The starting design was an 81-residue minibinder, modelled with its first and third helices lying against a bacterial S-adenosylmethionine decarboxylase proenzyme.

The target sequence: MAEDVQHKHLIVRAEVSEPPKDKLDTKIWMMELIENIGMKLLKGPYAEYVTKEGNKGVTCVAIIETSHLAMHVWDEVDPALLQLDVYTCGPLDPQLVFSAMQVWKPVKIEWKFLDREYNLKQLDANPFPSPGGP

The starting binder: QDDSEKELEELFEEMEARIRELLRKARDKAARRRALRAFAKANRRFRRALKKKMSEKERLRFMFRHRRALRRIMAILRRNQ

Predicted complex (target, then binder):
């Protein structure tokens, strides 16, 4: 038996000055993040650039062992809006996610960290808005 | 074959296609030559590694190293777009 199953979910809203736009670069980034947080990739990542006015930006999703990651970027505004879900079936260190995001030069990060096993318990959240970091 | 290895192999195909596209478009001949040499070296190293008997964990480490090499080649070529 490897490890006990967990249900950890990090929900992130960020404003970034250098957002991802290239599908391949985004897939590489997400694959590396999955590896760094200790999860096993099952399918993807899959990325598309949405061209619909009002919703332009890259979207990238991955299936990991019984969980998922999903990222959506709206790049028509500066700084760009980036939404990121990291849901894992094992332990998750939110700092690994924030470190990976630094490549996009965030100017604001808002986040909540949940244990979803029972009652959607909030384990942690950013106590104050901060420029460029958690 | 592990699912992670399959996804990495598909990613490598995409990265190699991007590298060939960038090579075709490269205007800086010196950068193009450096990238071609690095690309050939990375592929030789990767092919030799795959012939060895290795654990799944060891194979993944070689595959991660190969991805890093391909990323560096892409970076060299992008500076000359």
């Amino acid at each position: 038996m490897a490890e006990d199953v967990q249900h950890k979910h990090l929900i992130v809203r960020a404003e970034v000055s250098e957002p991802p736009k290239d599908k391949l670069d985004t897939k590489i980034w997400m694959m590396e993040l999955i590896e760094n947080i200790g999860m096993k990739l099952l399918k993807g990542p899959y990325a598309e650039y949405v061209t619909k006015e009002g919703n332009k930006g890259v979207t990238c999703v991955a299936i990991i062992e019984t969980s998922h990651l999903a990222m959506h970027v709206w790049d028509e505004v500066d700084p760009a809006l980036l939404q990121l879900d990291v849901y894992t079936c094992g332990p998750l260190d939110p700092q690994l996610v924030f470190s990976a995001m630094q490549v996009w030069k965030p100017v604001k990060i808002e986040w909540k960290f949940l244990d979803r096993e029972y009652n959607l318990k909030q384990l942690d959240a950013n106590p104050f808005p901060s420029p460029g970091g958690p | 074959q592990d699912d992670s290895e399959k996804e990495l192999e598909e990613l490598f195909e995409e990265m190699e296609a991007r590298i060939r596209e960038l090579l075709r478009k490269a205007r800086d001949k010196a950068a193009r030559r450096r990238a071609l040499r690095a690309f050939a070296k990375a592929n030789r190293r990767f092919r030799r590694a795959l012939k060895k008997k290795m654990s799944e964990k060891e194979r993944l480490r070689f595959m991660f190293r190969h991805r890093r090499a391909l990323r560096r080649i892409m970076a060299i070529l992008r500076r000359n777009q």

The binder's L8, L11 and M15 covered a greasy stripe on a target helix, made of L24, I28 and M31. Charged side chains paired up around it, and the beginning of helix 1 reached a nearby target loop. Every structure and every effect on binding here was a computational call, and none was measured. Each mutant was compared with the parent sequence, meaning the best design up to that point.

The first mutant was E14S+R78Q. The binder's E14 had rested on the target's L24 and paired with its K27, while R78 paired with the target's D25. Modelled in complex with the target, this variant was seemingly a far weaker binder. It had no reliable placement, plausibly because two salt bridges were removed at once.

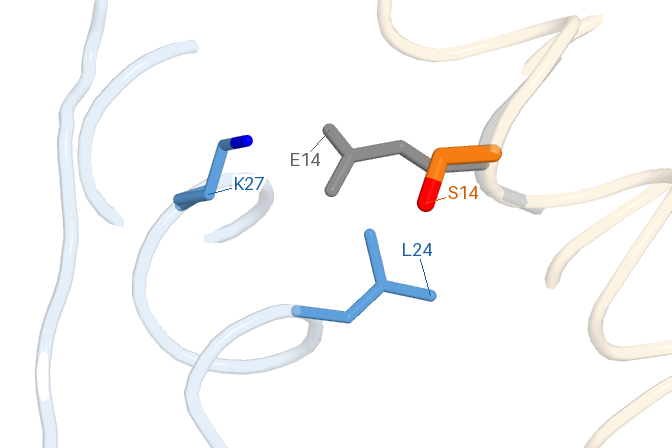
E14S laid onto the parent's pose near L24 and K27, with the old side chain gray, the new one orange and target residues blue. Here and below, any dashes link polar atoms that lie close in one sampled model; some don't hold up in repeat predictions, and the text doesn't count them.

Next came E7N+R18I. E7 had lain along the target's L41, K43 and G44, hydrogen bonding to the G44 backbone, and R18 had reached the target's D22 and L24. The changes left the binder much weaker in the prediction, with no dependable pose. Asparagine may have been too short for the loop, and isoleucine could not form a salt bridge.

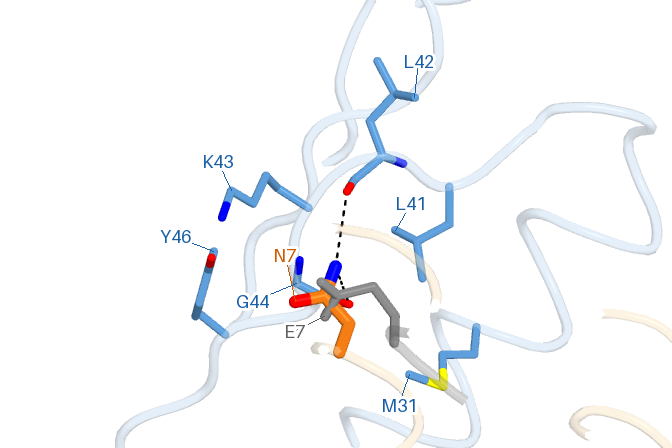
E7N beside the target's L41, L42, K43 and G44.

M15L+R78K altered a methionine lying on the target's L24 and I28, and the arginine paired with its D25. The predicted outcome was a large loss of affinity. Yet both new residues kept those partners, and only the hydrogen bond from the binder's S4 to the target's L41 backbone disappeared. The contacts did little to explain so large a drop.

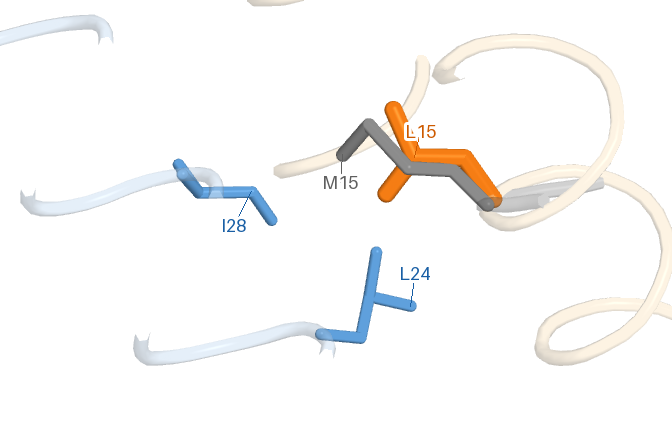
M15L with the target's L24 and I28.

In L11M+R71E, the old leucine had covered the target's I28 and M31, and the arginine had leaned on I28 while pairing with the target's E32. The modelled complex suggested far weaker binding. M11 kept the leucine's contacts and added the target's K27, but E71 put a negative charge beside E32. Trading attraction for repulsion was the likeliest cost, though it was not tested alone.

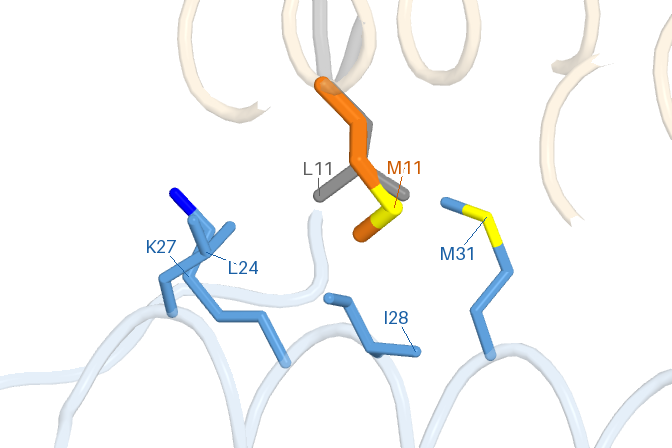
L11M among the target's L24, K27, I28 and M31.

R18I+R67Q replaced two arginines, one bridging to the target's D22 and the other to its E32 and E35. This left the binder far weaker by computation, and its position became uncertain. Losing positive charge opposite two acidic patches could account for that, with each change's share unknown.

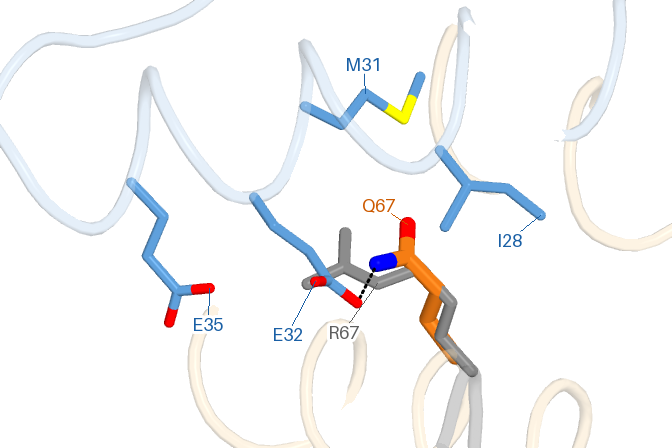
R67Q near the target's I28, M31, E32 and E35.

L11A+R71K returned to the leucine over the target's I28 and M31 and the arginine at its I28 and E32. A steep fall in affinity was predicted, and no trustworthy pose emerged. Lysine preserved the charge, whereas alanine removed most of a central hydrophobic side chain, so a hollow at position 11 seemed the more natural explanation.

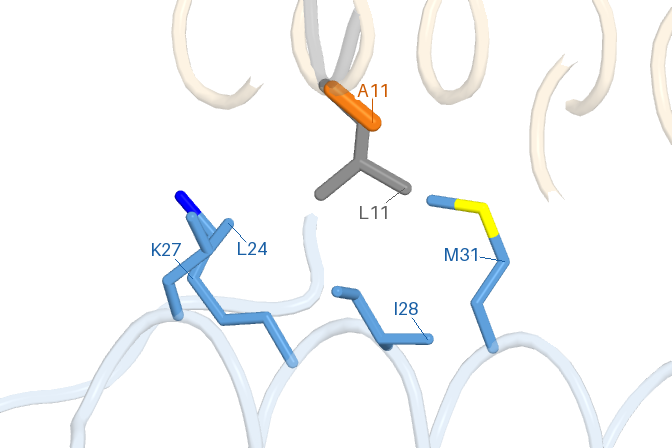
L11A laid onto the parent's pose, with the target's L24, K27, I28 and M31.

D3W+M15W put tryptophans where D3 had touched the target's L42 and M15 had met its L24 and I28. As modelled, the variant appeared to bind far more weakly, without a clear docking position. Tryptophan offers plenty of hydrophobic surface, but its rigid rings may not have fitted the space a flexible methionine had filled.

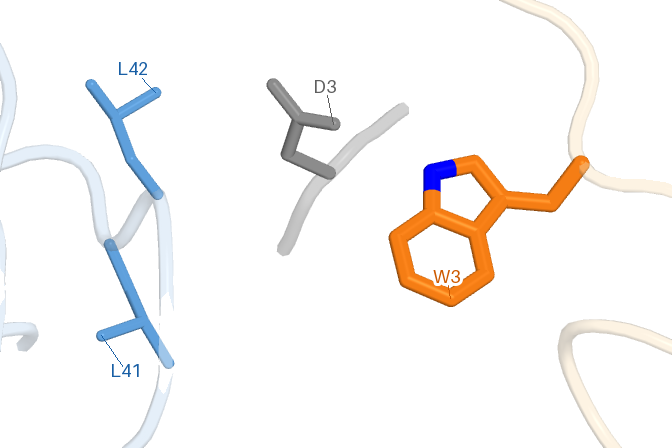
D3W laid onto the parent's pose beside the target's L41 and L42.

E7M+M74W changed the glutamate on the target loop and a methionine that only grazed the target's L24 and D25. The pair made the binder much weaker in the calculation, which could not place it with confidence. Methionine lacked the carboxylate suited to hydrogen bonding with the target's G44, and tryptophan may have added crowding.

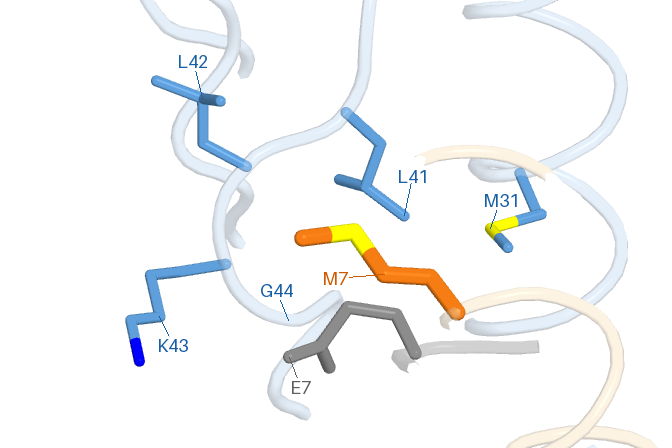
E7M with the target's M31 and loop residues L41 to G44.

E14W+M15F+F64K followed. E14 had contacted the target's L24 and K27, M15 its L24 and I28, and F64 its E35. The prediction was a major loss of affinity, with no convincing pose. Two neighbouring aromatics might have crowded L24 while the K27 salt bridge was lost, and any benefit of a lysine near E35 could not be seen.

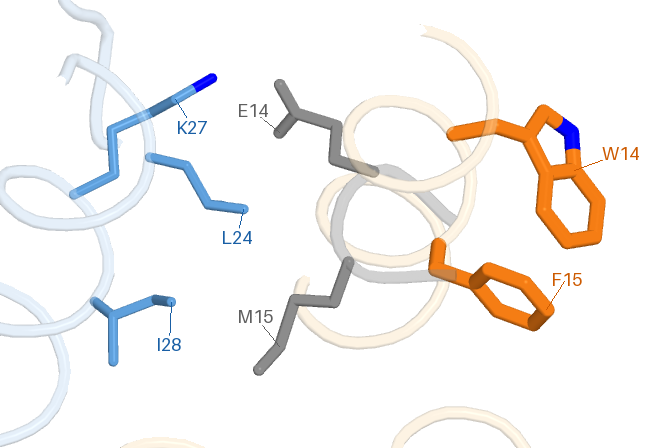
E14W and M15F facing the target's L24, K27 and I28.

E7K+L8M+R18K altered the contacts with the target's loop, its M31, and its D22 and L24, respectively. In the model this variant looked far weaker and found no settled position. Two changes were chemically mild, but E7K brought a positive charge toward the target's K43, already close to the binder's K6, so repulsion may have contributed.

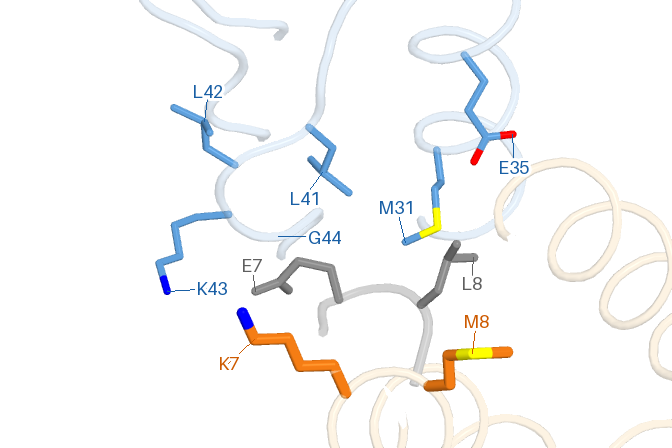
E7K and L8M laid onto the parent's pose, near the target's M31, E35 and L41 to G44.

R67T+R71K changed two arginines on helix 3. Both had paired with the target's E32, with R67 also reaching its E35 and R71 its I28. The changes left the binder stronger in the prediction, and this became the parent sequence.

T67 only brushed I28, while K71 lay against I28 and E32 and kept the salt bridge. The binder's R68 took over the pairing with E35, its F64 gained the target's M31, and its M74 gained I28. Smaller side chains may have let helix 3 settle onto the hydrophobic stripe, though neither change was isolated. R67's salt bridges were evidently dispensable here, and the earlier L11A+R71K result now pointed more toward the alanine.

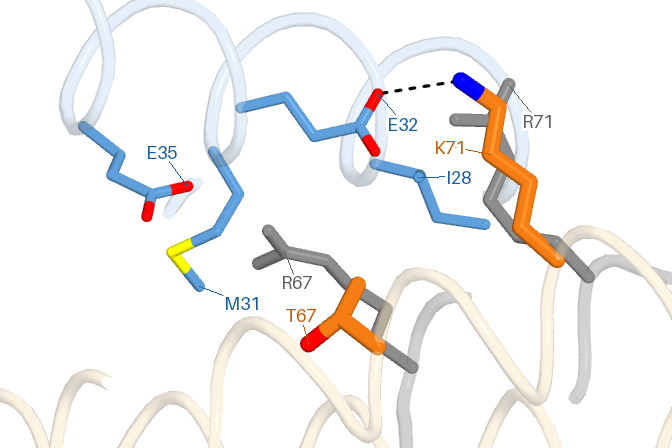
R67T and R71K opposite the target's I28, M31, E32 and E35.

On this new parent, D3I+E14L+R18I replaced three charged residues: D3 at the target's L42, E14 at its L24 and K27, and R18 at its D22 and L24. Predicted affinity dropped sharply, and the pose was unreliable. Greasy side chains might have suited the target's leucines, but apparently could not make up for two missing salt bridges.

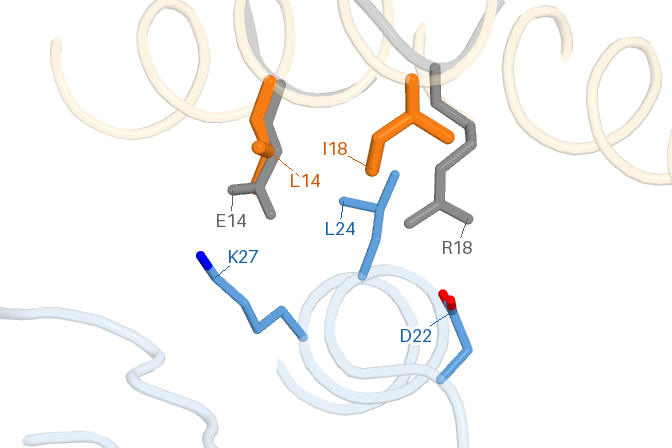
E14L and R18I by the target's D22, L24 and K27.

D3F+E14I again changed the residues touching the target's L42 and its L24 and K27, this time sparing R18. The modelled variant was seemingly far weaker, with no credible placement. Every replacement of E14 had removed the charge facing K27, a plausible common cause, although each came with other changes.

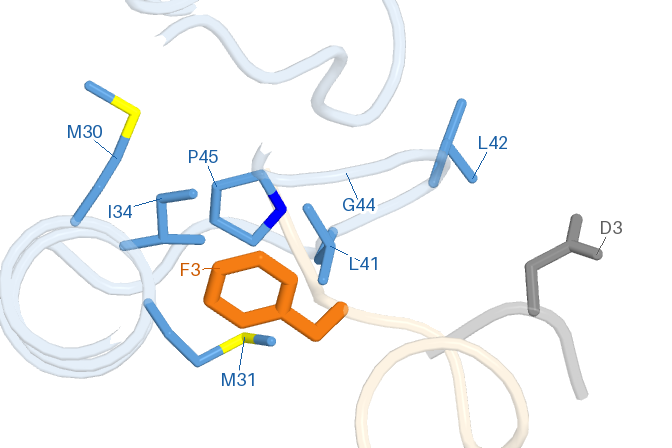
D3F laid onto the parent's pose, with target residues including M31, L41 and L42.

In F64I+R68M+R78Y, F64 had rested on the target's M31 and E35, R68 had paired with E35, and R78 with the target's D25. These changes left the binder weaker by computation. I64 kept E35 but lost M31, M68 lay against the target's E32, and Y78 hydrogen bonded to D25. The binder's T67 picked up M31 and its D3 shifted from the target's L42 to K43, while E7 and L11 lost the target's L41 and I28, respectively. Fewer charge pairs and a looser helix 1 probably outweighed the new contacts.

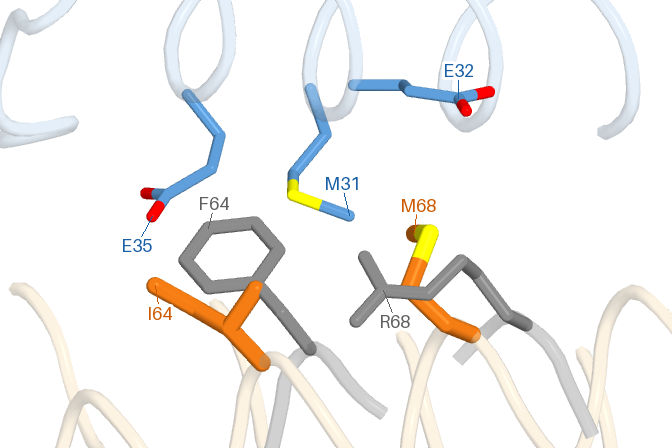
F64I and R68M near the target's M31, E32 and E35.

F46Y+L60N+T67L involved residues that had done little at the interface. F46, on helix 2, and L60 had no steady contact with the target, and T67 only skimmed its I28. The predicted outcome was a gain of affinity, and this mutant became the parent sequence.

N60 hydrogen bonded to the target's E35, L67 lay against its E32, and Y46 still made no steady contact. The binder's R68 lost its salt bridge to E35, and S4 its hydrogen bond to the target's L41. A polar amide suits a carboxylate, and leucine both favors a helix and can cover a glutamate's carbon stem. Either might have helped, as might an indirect effect of Y46.

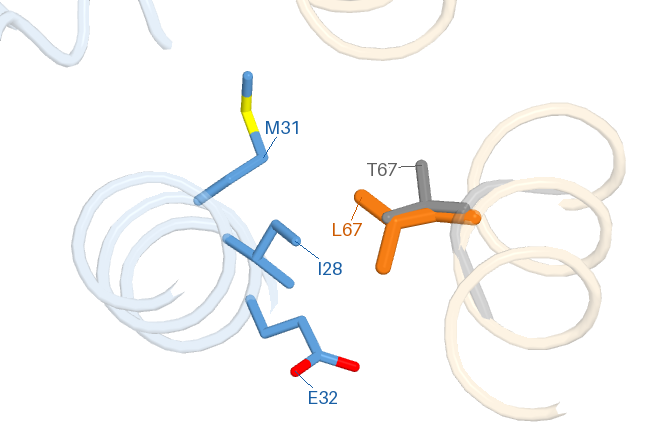
T67L beside the target's I28, M31 and E32.

L11M+K71L+M74K was built on that parent. All three old residues had touched the target's I28, with L11 also on its K27 and M31, and K71 paired with its E32. In the modelled complex, binding looked far weaker. M11 added the target's L24, L71 lay on its D25 and I28, and K74 formed salt bridges with its D22 and D25. However, the E32 pairing was gone, as was the one between the binder's E14 and the target's K27. The new bridges seemingly did not replace the old ones.

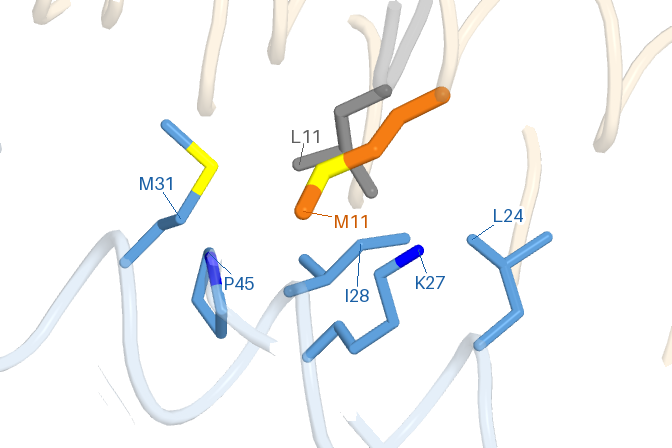
L11M with the target's L24, K27, I28, M31 and P45.

M15Y+E56H changed the methionine on the target's L24 and I28, and a glutamate that in this parent paired with the target's K40. It left the binder with much weaker predicted binding. Y15 kept both partners, but H56 made no steady contact, and the binder's M74 lost I28, which L67 now touched. The missing salt bridge may have mattered, as may the fit at position 15, where every replacement, small or large, had been part of a weaker prediction.

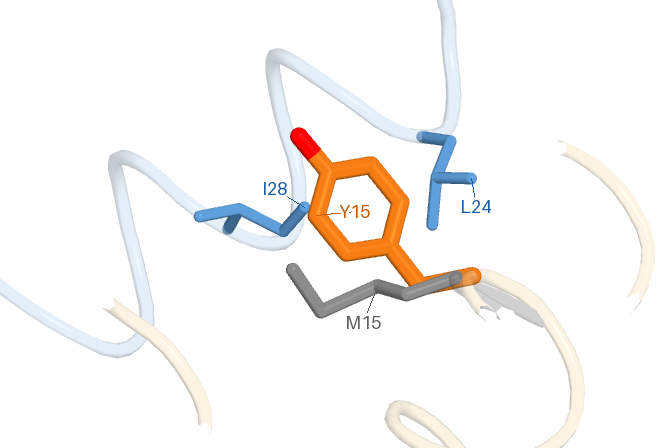
M15Y against the target's L24 and I28.

F64I+K71W replaced the ring on the target's M31 and E35 and the lysine on its I28 and E32. The computed result was a large loss of affinity. W71 spread across the target's I28, W29 and E32 but could not form a salt bridge. I64 again lost M31, and the binder's L67 moved from E32 to I28 and M31. Extra hydrophobic contact appeared to be a poor trade for the charge pair and the phenylalanine's reach.

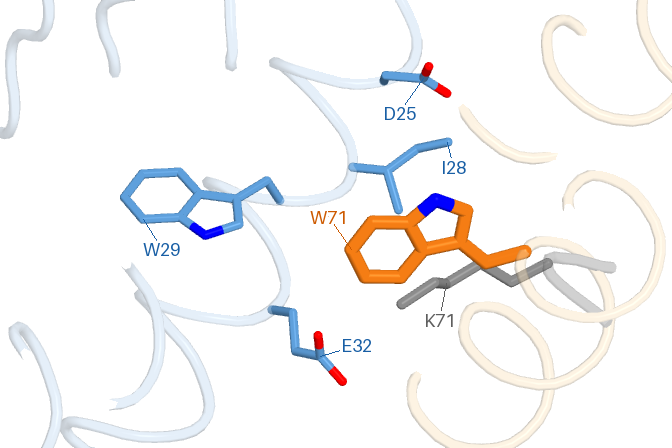
K71W near the target's D25, I28, W29 and E32.

The best design overall was therefore the one reached with F46Y+L60N+T67L. It differed from the start by F46Y+L60N+R67L+R71K, had a confidently modelled interface, and was predicted to bind far better.

Its sequence: QDDSEKELEELFEEMEARIRELLRKARDKAARRRALRAFAKANRRYRRALKKKMSEKERNRFMFRHLRALKRIMAILRRNQ

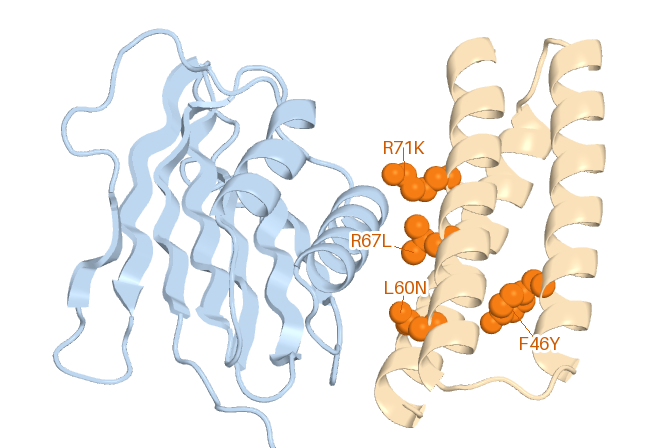
The final complex, with the target pale blue, the binder pale orange and the side chains that differ from the start as orange spheres.

The predictions favored a close hydrophobic fit over the target's L24, I28 and M31, supplied by the binder's L8, L11, M15, F64 and M74. Around it they favored complementary charges: the binder's E14 against the target's K27, R18 against D22, E56 against K40, K71 against E32, and R78 against D25. The binder's E7 held the target loop through the G44 backbone. The room for improvement appeared to lie on helix 3, with an uncharged leucine at 67, lysine at 71 and an asparagine at 60 to meet the target's E35.

They disfavored shrinking L11, putting aromatics at 15, removing the ring at 64, making 71 acidic or greasy, and replacing E7, E14 or R18. Because every mutant combined several changes, these preferences described patterns across the predictions and did not establish the worth of any single residue.